A minibinder against the transcriptional regulator YhcF

An arginine projects from a loop of YhcF, a DNA-binding transcriptional regulator of the GntR family, offering a partner both a charged tip and a long flank to lie against. It belongs to the site addressed here by an 89-residue helical minibinder. Nothing has been assayed: all structures and effects on binding are a model's predictions.

Target sequence: MIVVDETSAVPPFEQIRSQIAAQIRAGELADGHRLPAIRQLAGDLRVAPGTVARAYAELEAAGLITTSRAAGSRVKGQSAEGTLPSQLDLAVQHLLDRAEGSGLSRADVVGLIQGAWAKREMEQGGMK

Starting binder: MEIEEIKEKYYERAENDDADAFAALYAAFEEAEEEFSEEYYEFLRKETEKFLNRMAEKREAGTITQIEEDSAYAVRWAWRLYKEEVEEQ

Modelled complex:
Amino acid sequence: MIVVDETSAVPPFEQIRSQIAAQIRAGELADGHRLPAIRQLAGDLRVAPGTVARAYAELEAAGLITTSRAAGSRVKGQSAEGTLPSQLDLAVQHLLDRAEGSGLSRADVVGLIQGAWAKREMEQGGMK
Amino acid sequence: MEIEEIKEKYYERAENDDADAFAALYAAFEEAEEEFSEEYYEFLRKETEKFLNRMAEKREAGTITQIEEDSAYAVRWAWRLYKEEVEEQ
């Protein structure tokens, strides 16, 4: 089930992208599973079709789905568990272990990651 | 459906506003078929460029909305998918 929270600071396309990515990485969507047509999902979520299309485009760029005009958008043959580098997966597990030990909520951890990315973007030569 | 009929539907819809222009352009990508001529390829290329240029103008003016940014991303994606399929031939 995908839920879009219009009051969130996270843009709707990213909410959609991240929830689908999480389902794929958790193995909840089977290999070859066809995602809903863009217009259908946009109607179901009450968002603009371009918003869903962007989410799908980013999932494809991340290697989580493949898309063609004939086949639609389908979960990629290798599960999402195999698309993360081992080092990156270990780093994420380490972060979660440290967060749990420090009593941080999931929301706290997400906020830390978002802040770190914003700082990196600012240091790359452009104030956003 | 004939190419000219598809183009007419596109132009009728695309003149309303930028949200309709996206929907029309995306539909035009979906209507593309292998037997369509180089004329249709150039039509899609030209209209994609026009849409993205208009979005770039809005971006520089500071008036672009999040939905319009998403649509620009999606149009670039749809164009890449279409090009890849055409280039397989």

The binder's helix 4 supplies most of the starting interface, reaching from target P11 to the loop arginine, R69, while helix 2 meets target P49 and G50. Each candidate is made from, and compared with, the best design so far, called the template.

The first candidate carries E85G in helix 4, where the glutamate lies against target R69, forms a salt bridge with it and hydrogen-bonds to its backbone. Predicted engagement of the target is reduced relative to the template. Glycine keeps no lasting contact, presumably because it has no side chain to offer the arginine.

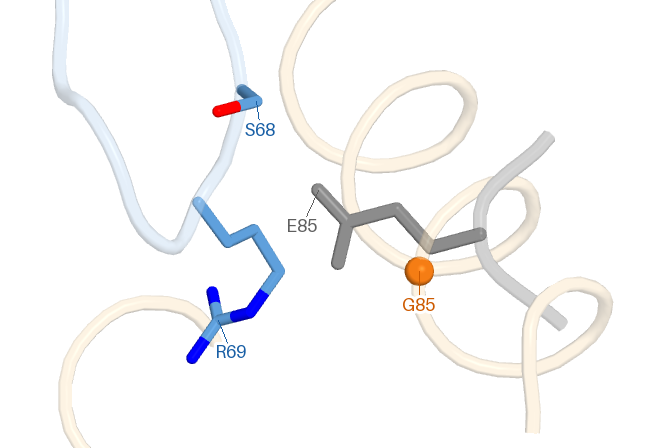
E85G beside target S68 and R69, with the old side chain gray, the new one orange and target residues blue. In every panel, a dashed line is a polar contact in that particular model; only those that persist from model to model count as bonds in the text.

E85Y replaces the same partner of R69 with an aromatic ring. The computed effect on binding is about null, and the template stays. Tyrosine rests against R69 without the salt bridge or hydrogen bond, which suggests that a broad ring can compensate for the lost polar bonds.

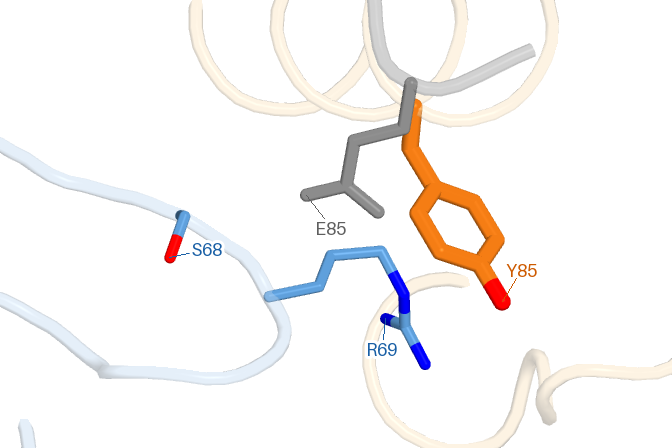
E85Y beside target S68 and R69.

D70Y alters a helix 4 aspartate that sits against target F13, T51 and R54, hydrogen-bonding to T51 and pairing with the charge of R54. If this substitution were made, binding would be expected to suffer severely. The binder can no longer be placed reliably. A bulky neutral ring probably cannot serve where a compact carboxylate satisfies both a hydroxyl and an arginine.

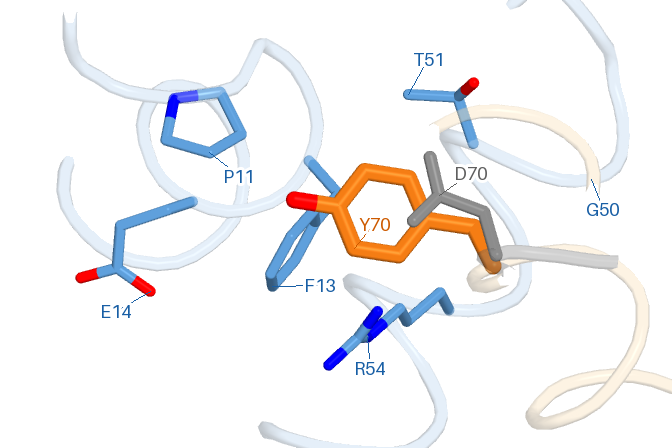
D70Y laid onto the template's pose, among target P11, F13, T51 and R54.

F22M exchanges the helix 2 ring that covers target P49 and G50 for a flexible chain. Against the template, modelled binding is weaker. Methionine makes no steady contact, and binder D70 loses its packing against target T51. Proline and glycine present a shallow surface, which a flat, rigid ring likely covers better.

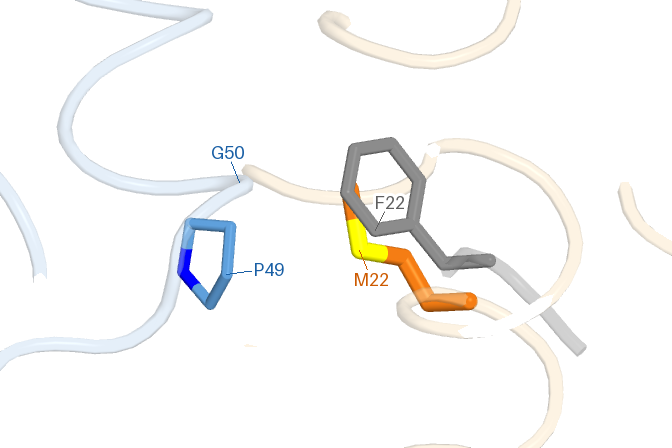
F22M facing target P49 and G50.

Y73V shortens a helix 4 residue that lies across target R54, A57 and E58. The substitution is predicted to leave binding essentially unchanged, and it is not adopted. Valine reaches only R54, so the tyrosine's contacts with A57 and E58 appear dispensable.

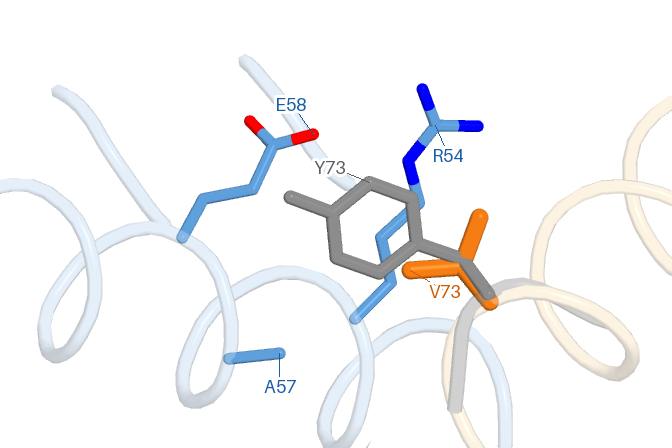
Y73V facing target R54, A57 and E58.

The next candidate combines K7R, I67D and E85F. Binder K7, in helix 1, has no regular partner, while I67 in helix 4 rests on target A48 and E85 pairs with target R69. Once these substitutions are made, the modelled interaction is badly undermined, and no dependable pose remains. Placing a charge against the methyl group of A48 is a plausible cause, but the effects cannot be separated.

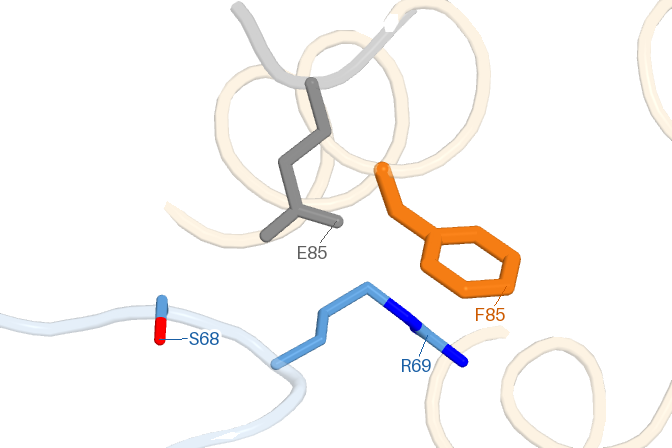
E85F beside target S68 and R69.

Y73M returns to the tyrosine that spans target R54, A57 and E58. Predicted engagement falls far below that of the template. Methionine retains R54 and A57; elsewhere, binder Q66 leaves target P11, binder A74 leaves target A53, and binder Y82 meets target R69. Since valine is tolerated with less contact, the local packing does not explain the loss, although the distant changes hint at a shifted helix.

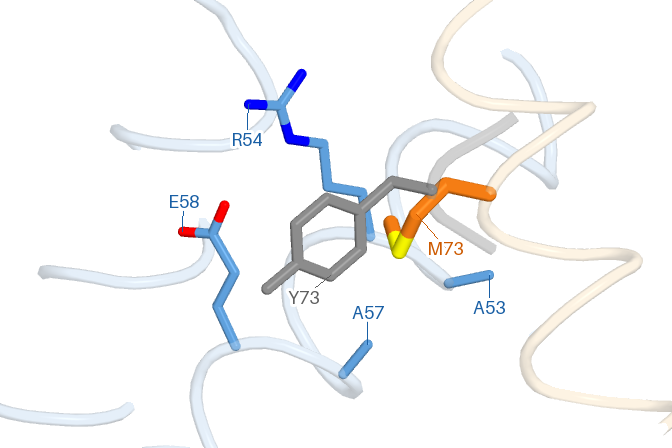
Y73M among target A53, R54, A57 and E58.

D70Y, Y73K and A74Q together alter the middle of helix 4, where D70 bonds to target T51 and R54, Y73 covers R54, A57 and E58, and A74 meets A53. The computed effect on binding is strongly unfavorable. No trustworthy arrangement of the complex emerges. D70Y does as much alone, so little can be learned about the lysine or glutamine.

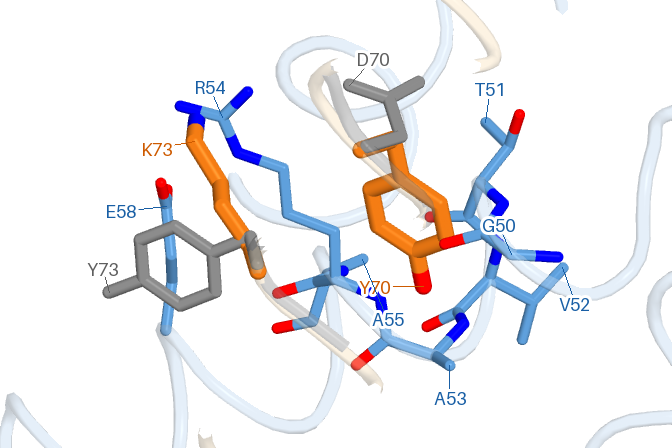
D70Y and Y73K laid onto the template's pose, near target T51, A53, R54 and E58.

Another candidate joins E15G, I67G and Y73V. Binder E15, in helix 1, has no steady partner, I67 touches target A48, and Y73 lies over R54 and its neighbors. With these substitutions, binding would be expected to weaken. Valine keeps R54, but the A48 contact disappears, as does the packing of binder Q66, D70 and A74 on target P11, F13 and A53, respectively. Because Y73V alone is neutral, suspicion falls on the glycines, which remove side chains and tend to loosen helices.

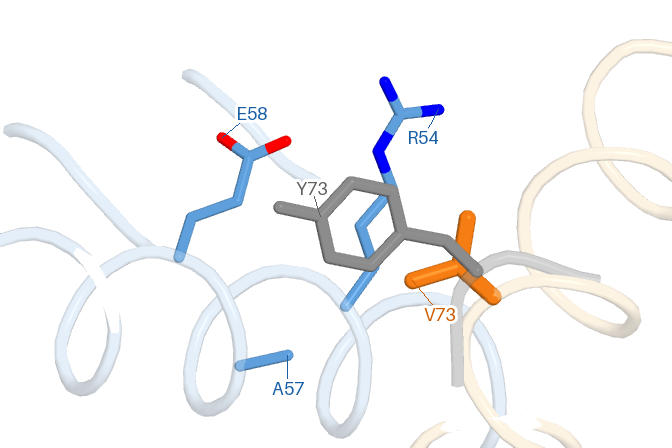
Y73V in this combination, with target R54, A57 and E58.

E33A, I67G and W77F come next. Binder E33, in a loop, grazes target R69, and I67 touches A48. W77 of helix 4 nestles among target I38, A53, Y56, A57 and T67 and hydrogen-bonds to E60. Compared with the template, predicted binding is far weaker, with no reliable placement. Phenylalanine is smaller than tryptophan and lacks its ring NH donor, a likely handicap, though the other substitutions may share the blame.

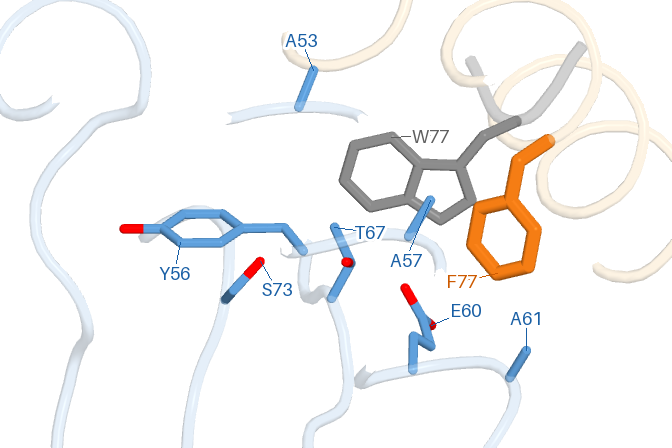
W77F among target A53, Y56, A57, E60 and T67.

A23E puts a carboxylate on helix 2, where alanine makes no sustained contact. The substitution is predicted to strengthen binding, and this candidate becomes the template. E23 forms a salt bridge with target R39, while binder A74 eases away from target A53. The longer, acidic side chain apparently recruits a charge that alanine cannot use.

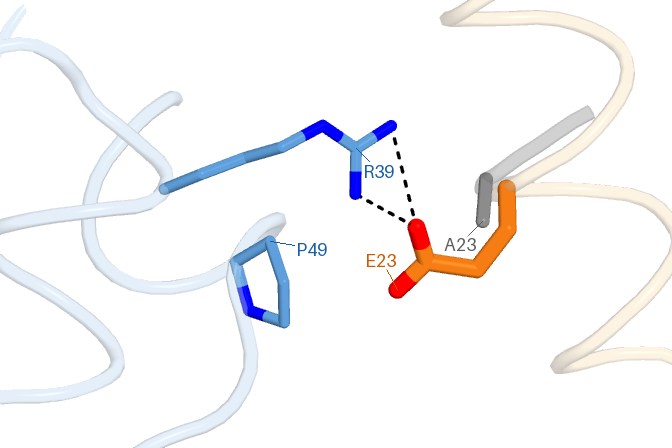
A23E near target R39 and P49.

On this template, S71T, R80A and L81I all fall in helix 4. S71 brushes target G50, R80 forms a salt bridge with target E60, and L81 rests on target T67. Once they are made, the modelled interaction is undermined. Threonine and isoleucine keep their predecessors' contacts, but the bridge to E60 is gone. Helix 2 gains packing on target I38, P49 and A53, whereas binder A32 loses its backbone hydrogen bond to target R69 and binder Q66 leaves target P11 and F13. The missing bridge is a reasonable suspect, though untested alone.

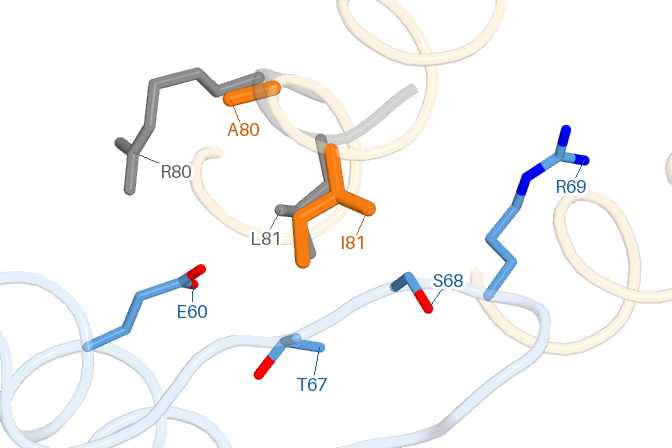
L81I and R80A near target E60, T67 and R69.

A74I enlarges a helix 4 alanine that only skims target G50, A53 and R54. Predicted engagement is sharply reduced, and the binder finds no well-defined position. The alanine's light contact probably marks a narrow gap between helices, with no room for a branched side chain.

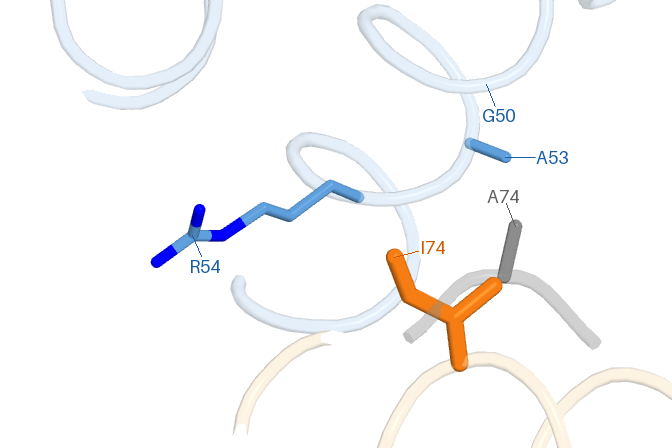
A74I facing target G50, A53 and R54.

Y26I, D70S and A74S span helices 2 and 4. Binder Y26 lightly touches target I38 and A53, D70 bonds to T51 and R54 beside F13, and A74 skims the surface around A53. The calculated effect on binding is very unfavorable, and the pose is too uncertain to read. Serine cannot reproduce the salt bridge of D70, an explanation consistent with D70Y but not isolated here.

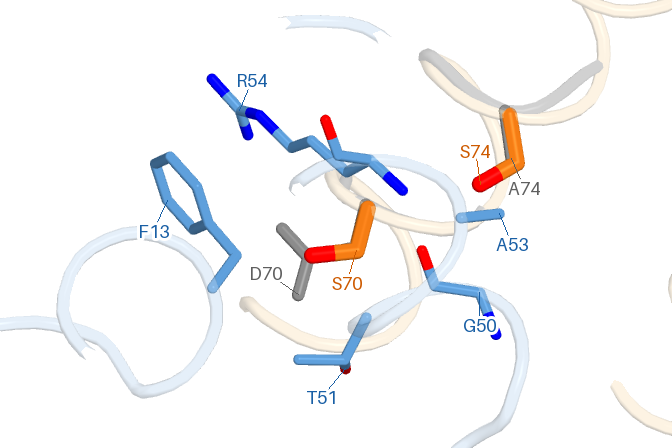
D70S and A74S laid onto the template's pose, near target F13, T51, A53 and R54.

L81Y places a ring where leucine rests on target T67. If it were made, binding would be expected to be greatly compromised. Tyrosine instead lies against target E60 and hydrogen-bonds to it. Packing appears elsewhere on target I38, A53 and A61, but binder D70 loses its hydrogen bond to T51 and binder Q66 leaves P11 and F13. The larger residue may lever helix 4 out of position, costing more than the new bond returns.

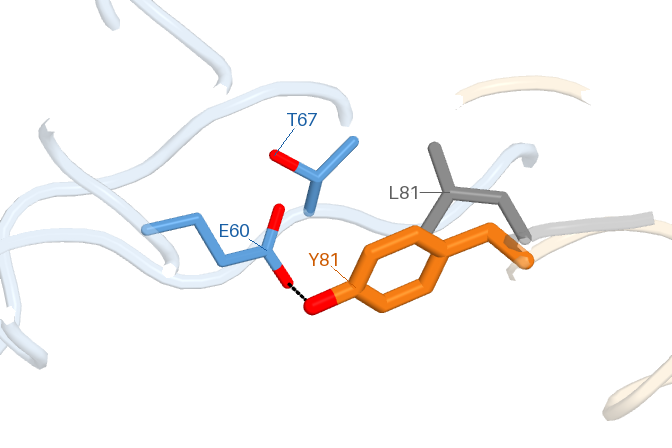
L81Y beside target E60 and T67.

A27S and E31L in helix 2 are combined with E69S in helix 4. Binder A27 just reaches target R39, E31 has no steady partner, and E69 grazes target R54. Against the template, predicted binding is stronger, and all three are carried forward. S27 hydrogen-bonds to R39, and binder E30 now lies against that arginine. L31 makes no lasting contact, and S69 still only grazes R54. Binder A74 settles onto target G50, while binder Y73 leaves target A57. A fuller polar surround for R39 is the likeliest reason, but the credit belongs to the set.

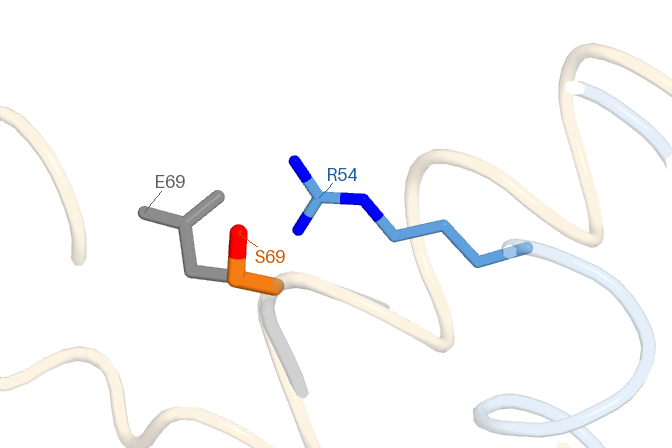
E69S near target R54.

E88S changes a glutamate at the end of helix 4 that has no regular contact with the target. Once it is made, the modelled interaction is preserved much as in the template, which is retained. Serine finds no partner either, as befits a position outside the interface.

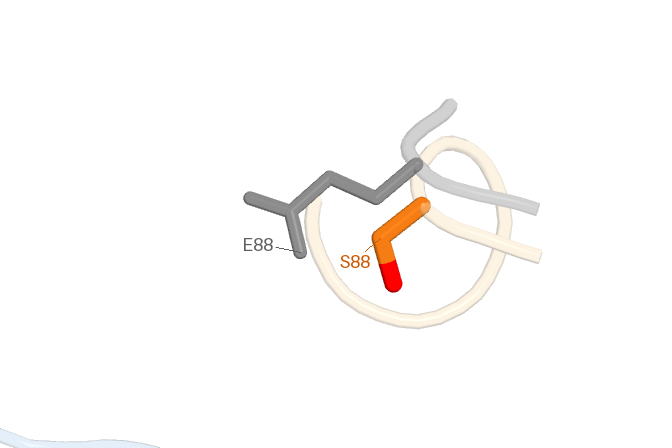
E88S, with no target residue close enough to be drawn.

The best design overall carries A23E, A27S, E31L and E69S. It is predicted to bind far better than the starting binder, and its interface is modelled with confidence.

Final binder: MEIEEIKEKYYERAENDDADAFEALYSAFELAEEEFSEEYYEFLRKETEKFLNRMAEKREAGTITQIESDSAYAVRWAWRLYKEEVEEQ

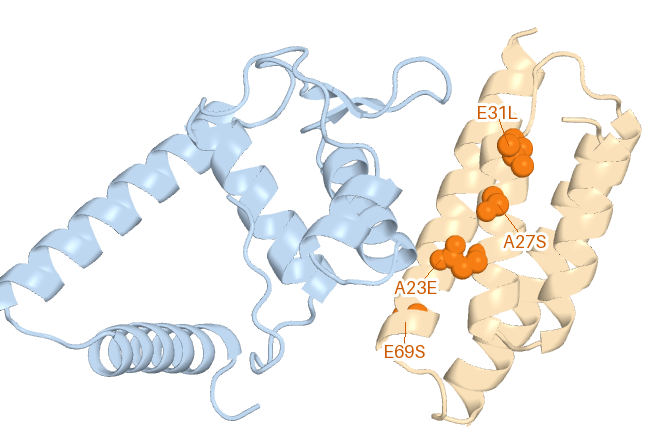
The final complex, with the target pale blue, the binder pale orange and the side chains from A23E, A27S, E31L and E69S as orange spheres.

The predictions favor a binder that meets this target's arginines with acidic and hydrogen-bonding groups. Binder D70 pairs with target R54 and bonds to T51. Binder E23, S27 and E30 gather around target R39, with the benefit of E23 shown on its own. Target R69 takes hydrogen bonds from the backbone of binder F29 and A32 and prefers a substantial neighbor at binder position 85, either glutamate or tyrosine.

Between these polar anchors, the predictions favor a close fit: phenylalanine at binder position 22 over target G50, a small alanine at 74, and leucine at 81 on target T67. Binder W77, lodged beside target Y56, and binder R80 both engage target E60 and seem worth keeping, although each is replaced only in combination. Position 73 accepts tyrosine or valine but not methionine, and position 88 appears indifferent to the loss of its charge. The changes to avoid are added bulk at 70, 74 or 81, methionine in place of the ring at 22, glycine at 85 and, less certainly, loss of the hydrophobic side chain at 67.